# Fitting a minibinder to a helical face of an Alteromonadales orphan protein

A tyrosine stands out from one helix of this target, an orphan protein from Alteromonadales. With leucines on one side and arginines on the other, it offers a binder both a broad ring to lean on and a hydroxyl for hydrogen bonding. Here we compare a series of mutants of a 63-residue minibinder modelled against that surface.

The target sequence: MLVAHYIDAALNVAKNFEQLDNPLLQEYYLRRTHHEIINKMCDPLTHNAIRKQCLHQLHKPLLALKRFYISHNSRAKFLLLEREARILSHEFNPF

The starting binder: MSEFDGKNLTREEAKELHAESARLKAVFVEKLKSAGGKEAEELTKMILVLANAIRDVAAYLAQ

Modelled complex:
Amino acid sequence: MLVAHYIDAALNVAKNFEQLDNPLLQEYYLRRTHHEIINKMCDPLTHNAIRKQCLHQLHKPLLALKRFYISHNSRAKFLLLEREARILSHEFNPF
Amino acid sequence: MSEFDGKNLTREEAKELHAESARLKAVFVEKLKSAGGKEAEELTKMILVLANAIRDVAAYLAQ
């Protein structure tokens, strides 16, 4: 599985919700995408090549979440996700 | 596995997400009746995304 292709497709879904001006669904799907990637990175049963791809691509859903939360005056929600991702990427580094 | 983040939402926000997902799914189902080709493929994908959201939020609200 190519993680970058999955993330790009998922971010297109989130973009559709943005274009519809639907922030509840946009936030839901962005967070779902982010957590799926985090969970794959942290799962010891996931093939190491996939875990490396997750680490390399994690910035994409995080950047989308940053833009979303800053534009909705909810920066604190983003900072919690960024801190969590930093801790987990260090703890479960596949390199 | 689906990762619903219910702790990020109040119960009222989750009800709104459920209602909005159901509303938008109905809109896309109606549009699909007259769509073909690539538009039909995109609508089908979005309908599936919304169906998954409805299921996840309904399970959270039922607890």
């Amino acid at each position: 599985m190519l993680v970058a292709h999955y993330i790009d497709a998922a971010l297109n879904v989130a973009k559709n919700f943005e274009q519809l001006d639907n922030p509840l669904l946009q936030e839901y799907y962005l967070r779902r995408t982010h957590h799926e990637i985090i969970n794959k990175m942290c799962d010891p049963l996931t093939h190491n090549a996939i875990r490396k791809q997750c680490l390399h691509q994690l910035h994409k859903p995080l950047l989308a979440l940053k833009r979303f939360y800053i534009s909705h005056n909810s920066r604190a929600k983003f900072l919690l996700l960024e801190r969590e991702a930093r801790i987990l990427s260090h703890e479960f580094n596949p390199f | 596995m689906s990762e619903f983040d219910g702790k990020n939402l109040t119960r009222e926000e989750a009800k709104e997400l459920h209602a909005e997902s159901a509303r938008l799914k109905a809109v896309f189902v109606e549009k699909l009746k007259s769509a073909g080709g690539k538009e039909a493929e995109e609508l089908t994908k979005m309908i599936l995304v919304l169906a998954n959201a409805i299921r996840d939020v309904a399970a959270y609200l039922a607890q």

All structures and binding effects described here are computed predictions, not experimental measurements.

The tyrosine is the target's Y28. In the starting design, binder residues F4, L17 and A53 gather around it, while the binder's D56 hydrogen-bonds to it and forms a salt bridge with target R32. Nearby, binder L24, M46, V49 and L50 cover the target's F17. The binder thus meets the target with a loop near its N-terminus and two helices. Each mutant is made from the running best and compared with it.

## Around the central tyrosine

V57→L, in the binder's second helix, is predicted to bind more tightly. The valine has no steady contact with the target, whereas leucine, longer by one carbon, reaches target Y28. The binder also shifts: its E20 meets target L25, its F28 meets target L20, and its V49 backbone hydrogen-bonds to target Y29. In exchange, binder M46, L50 and A53 let go of target V13, L25 and Y28, respectively. The gain may come from the longer reach, the new seating or both. L57 joins the running best.

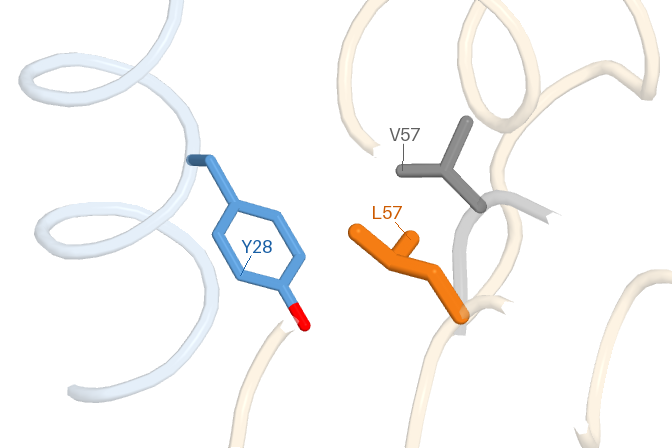
V57→L beside target Y28, with the old side chain in gray, the new one in orange and the target residue in blue. Here and below, any dashes link polar atoms that lie close in one sampled model; the description keeps to bonds found in a majority of the models.

L9→M, in the binder's loop, leaves predicted binding about the same. Leucine rests against target Y28, while the more flexible methionine finds no lasting partner. This particular contact with the ring seems dispensable. The running best keeps L9.

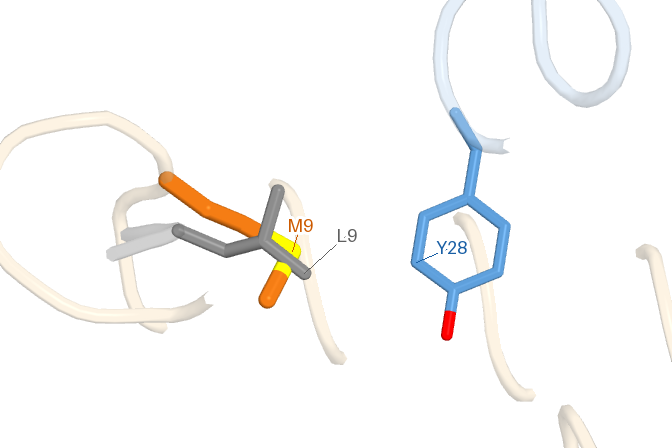
L9→M shown with the target's Y28.

G6→S, in the same loop, is predicted to be harmless, with no benefit either. Glycine only grazes target H35 and E84, and serine holds no steady contact, so its hydroxyl appears to have nothing to work with. G6 stays.

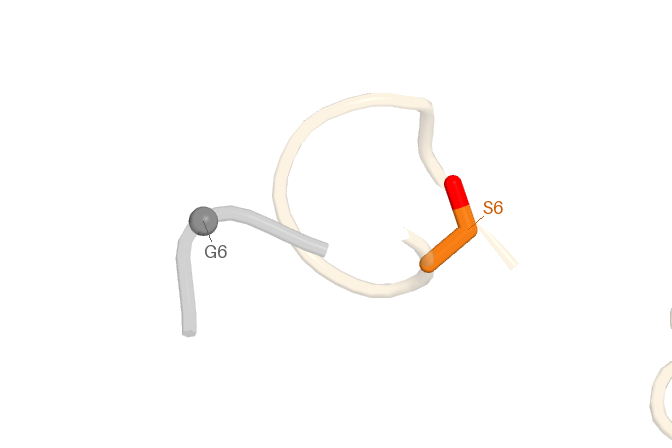
G6→S, with the old binder laid onto the new pose and no target residue near enough to draw.

## The hydrophobic patch and its rim

F28→V, in the binder's first helix, brings a large predicted loss. The phenylalanine lies against target L20. With valine, the binder cannot be placed on the target with any confidence, so there are no new contacts to interpret. A short, branched side chain may fail to fill the ring's space, or may support the binder's own helix less well. The running best retains F28.

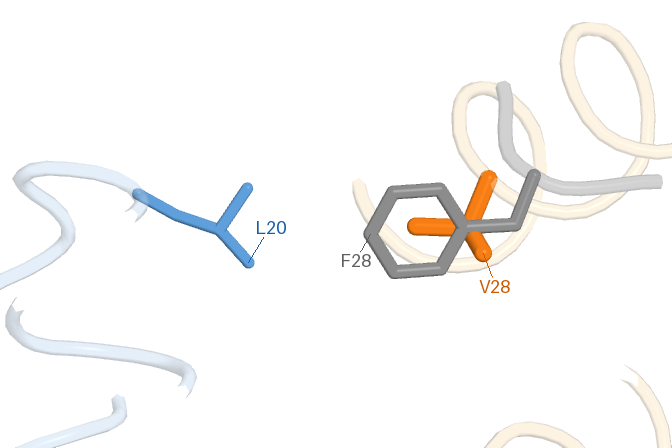
F28→V near target L20, with the mutant laid onto the earlier design's pose.

With V49→H, in the second helix, the modelled interface deteriorates. Valine nestles among target V13, F17 and Y29. Histidine still touches V13 and Y29 and preserves the backbone hydrogen bond to Y29, but it loses F17. A larger, polar ring is probably a poor match for this greasy spot, and V49 stays.

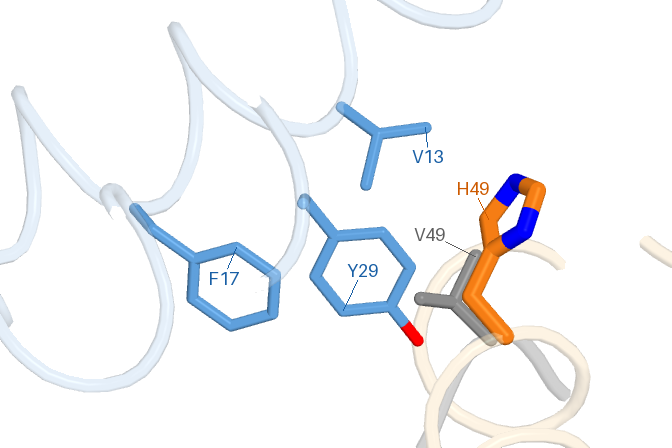
V49→H among the target's V13, F17 and Y29.

E16→S, in the first helix, makes no appreciable difference to predicted binding. Glutamate lies along target L24, which the shorter serine only brushes. That contact apparently contributes little, and the mutation is not carried forward.

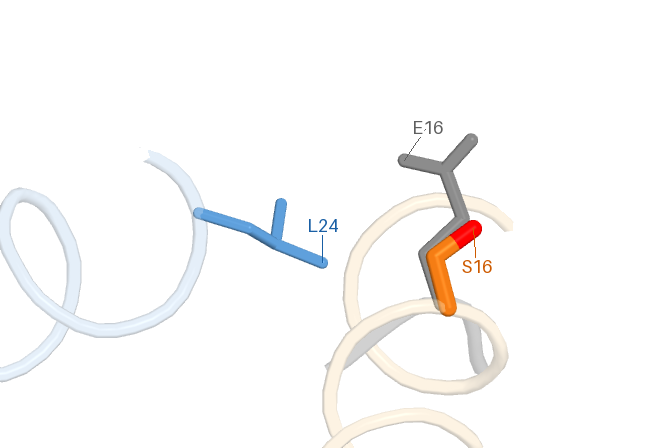
E16→S next to the target's L24.

E20→Q, one helical turn along, gives a much poorer predicted binder. Glutamate hydrogen-bonds to N22 in a target loop and presses against target L24 and L25. Glutamine keeps the hydrogen bond but loses both leucines. The two side chains are nearly the same size, so the missing charge may alter how this one sits, though the contacts alone hardly explain so large an effect. E20 is kept.

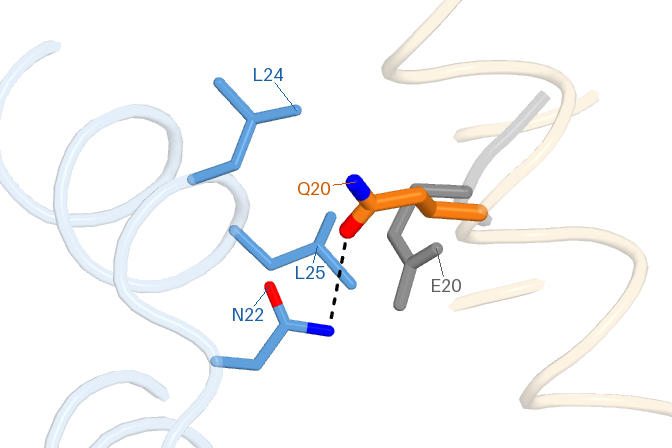
E20→Q with target N22, L24 and L25.

## The binder's loop and the target's leucine pair

D5→I, in the binder's loop, produces a predicted gain. Aspartate sits at the edge of contact with target E84, and isoleucine just grazes target Y28. More happens next door as the pose shifts: binder F4 settles against target Y28, R31 and R32, while binder A53 leaves target Y29 and binder L57 leaves target Y28. Replacing an acid near another acid with a hydrophobic residue may let the loop lie more favorably. The running best now carries V57→L/D5→I.

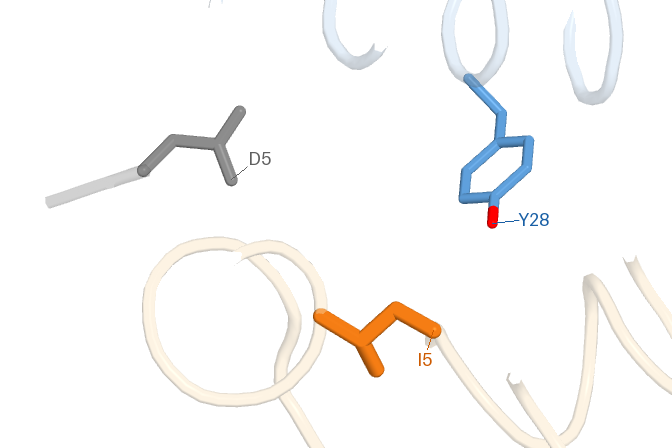
D5→I near target Y28, with the old binder laid onto the new pose.

N8→E, also in the loop, is neutral for predicted binding. Asparagine only skims target R31 and H35, whereas glutamate forms a salt bridge with R31. Binder E3 also gains a hydrogen bond to target N39, and binder L17 loses its contact with target L25. These changes may cancel, and exposed salt bridges often yield little because water already satisfies both charges. N8 remains.

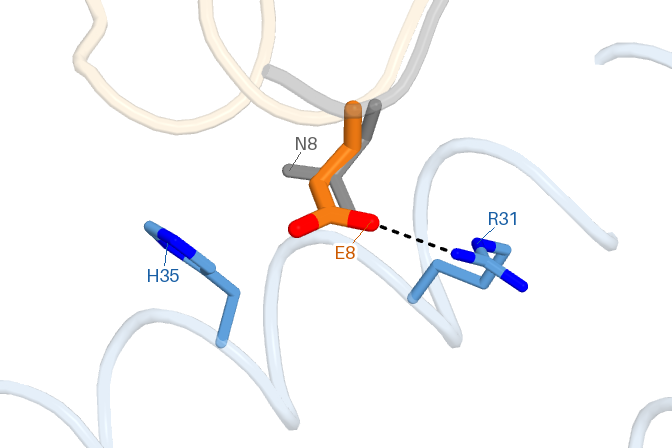
N8→E alongside target R31 and H35.

E20→D, back on the first helix, is predicted to bind more weakly. Aspartate keeps the charge and the hydrogen bond to target N22, but no longer lies against target L24 and L25. Elsewhere, binder M46 gains contact with target V13, and the binder's V49 backbone loses its hydrogen bond to target Y29. Both replacements for E20 keep the bond to N22 yet give up the leucines, which suggests that glutamate's length and charge together maintain the packing in this pose. E20 stays again.

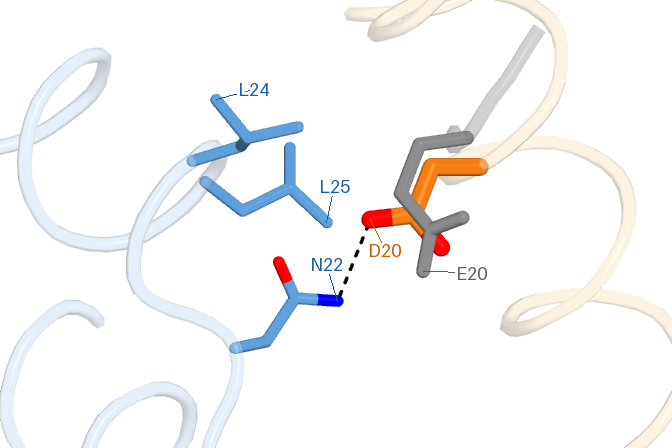
E20→D with the target's N22, L24 and L25.

L17→M, in the same helix, gives neither a predicted gain nor a loss. Leucine touches target L24, L25 and Y28, and methionine keeps L24 and Y28. Binder N8 picks up hydrogen bonds to target R31 and H35, the former involving backbone, while binder E13 comes close to the like-charged target E27. The favorable and unfavorable changes plausibly balance, and the running best keeps L17.

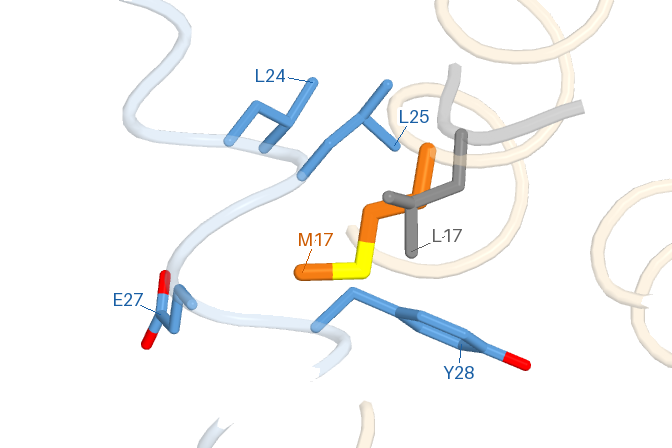
L17→M amid target L24, L25, E27 and Y28.

## Facing the target's N-terminal helix

With K45→G, in the binder's second helix, the modelled interface improves. Lysine has no steady target contact, and glycine only just reaches target A9, but the binder shifts position. Its M46 now rests on target A9, its E13 meets target L24, and its S21 hydrogen-bonds to target Y29. Meanwhile, binder L9 eases off target Y28, and binder E20 gives up both its hydrogen bond to target N22 and its contact with target L24. Glycine usually destabilizes a helix, so the benefit probably lies in the new seating, although the contacts do not show what triggers it. G45 enters the running best.

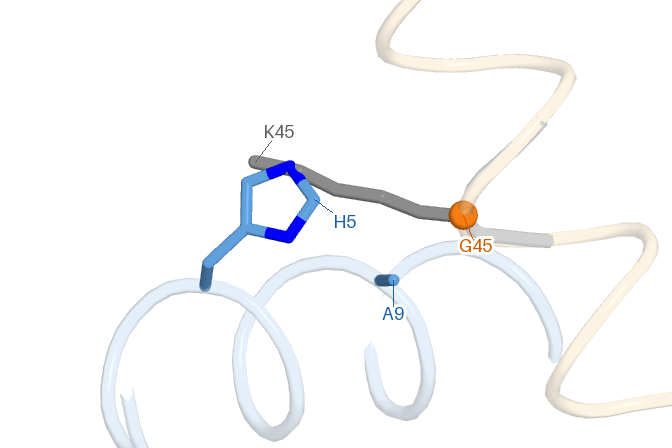
K45→G near target H5 and A9, with the old binder laid onto the new pose.

G45→W is predicted to bind about as well as the running best. Where glycine grazes target A9, tryptophan spreads across target L2, H5 and Y6, yet the added surface brings no advantage. Since such a large residue fits, glycine's edge over lysine is unlikely to come from size alone. Shedding lysine's charge or its long, flexible chain would fit both results. G45 is retained.

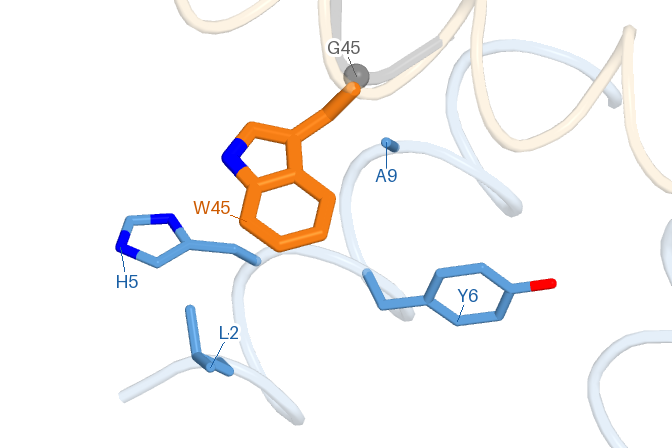
G45→W with target L2, H5, Y6 and A9.

## Along the tyrosine's helix

L9→K, in the binder's loop, is predicted to be harmless but no help. In this pose leucine only skims target Y28, and lysine makes no lasting contact. Binder E13 also slips off target L24, at no evident cost. Like methionine earlier, lysine suggests that the interface depends little on this position. L9 stays.

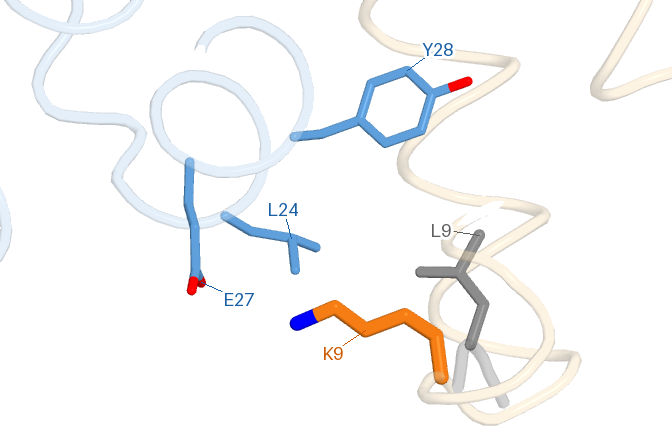
L9→K shown with target L24, E27 and Y28.

After E13→W, in the first helix, the modelled interface is about as good as before. Glutamate rests against target L24, while tryptophan, for all its bulk, makes only glancing contact with it. A large hydrophobic ring presumably needs a surface to bury itself against before it can help. The mutation is not adopted.

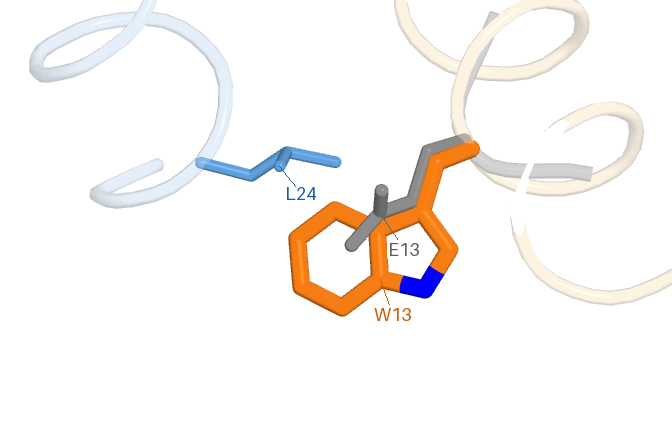
E13→W beside the target's L24.

N52→Y, in the second helix, leaves predicted binding essentially unchanged. Asparagine and tyrosine both sit at the fringe of target R32. Aromatic rings can stack on arginine, but no such close pairing appears here, and N52 is kept.

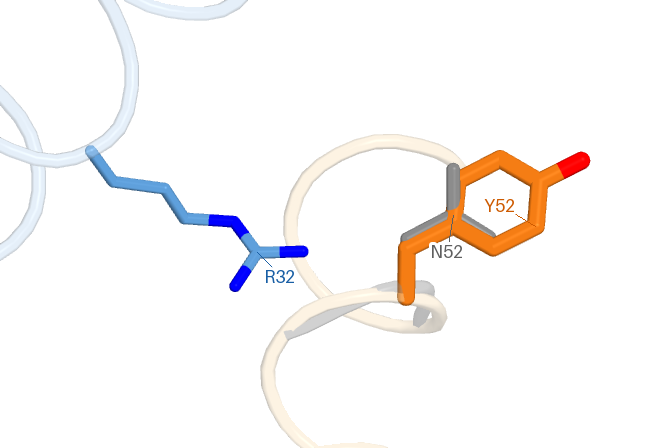
N52→Y near the target's R32.

N52→F is neither a better nor a poorer predicted binder. Phenylalanine, like the asparagine it replaces, only brushes target R32. With or without a hydroxyl, a ring here seems too peripheral to matter, so the running best is unchanged.

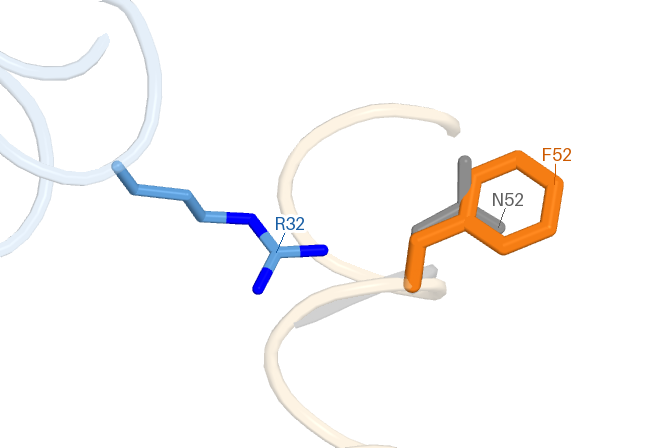
N52→F shown with target R32.

## The assembled interface

The best design overall is V57→L/D5→I/K45→G, a far better predicted binder than the start, with a confidently modelled interface.

Its sequence: MSEFIGKNLTREEAKELHAESARLKAVFVEKLKSAGGKEAEELTGMILVLANAIRDLAAYLAQ

In this complex, binder I5 lies against target R31 and makes backbone hydrogen bonds to R31 and H35. Binder L57 is back on target Y28, and binder F28 now rests against target N16. The binder's V49 sits amid target Y6, A9, A10, V13 and Y29.

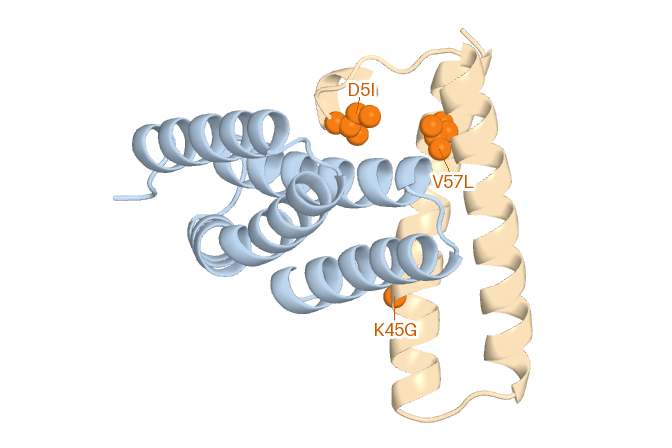
The whole final complex, with the target in pale blue, the binder in pale orange and the side chains that differ from the start as orange spheres.

## What this target wants from a binder

The predictions favor a continuous hydrophobic face. Binder L17 and L57 cover target Y28, binder L24 covers target F17, and binder M46, V49, L50 and A53 line the surface around target V13 and Y29. Polar links complete it, from binder S21 to target Y29 and from binder D56 to target R32. Several of these positions are never mutated, so their roles rest on the modelled contacts alone.

Among the binder positions that are varied, the predictions favor leucine's reach at 57, a hydrophobic isoleucine over aspartate at 5, and glycine or tryptophan over lysine at 45. Each accepted mutation also shifts the pose, so its value probably extends beyond its own contacts. The substitutions tried at binder positions 6, 8, 9, 13, 16, 17 and 52 change little, even when they add a salt bridge or an aromatic ring.

Finally, the predictions favor keeping the binder's large phenylalanine at 28, its compact, nonpolar valine at 49 and its glutamate at 20. The changes to avoid are shrinking F28 to valine, putting a polar ring in place of V49, and neutralizing or shortening E20, however conservative those last swaps look.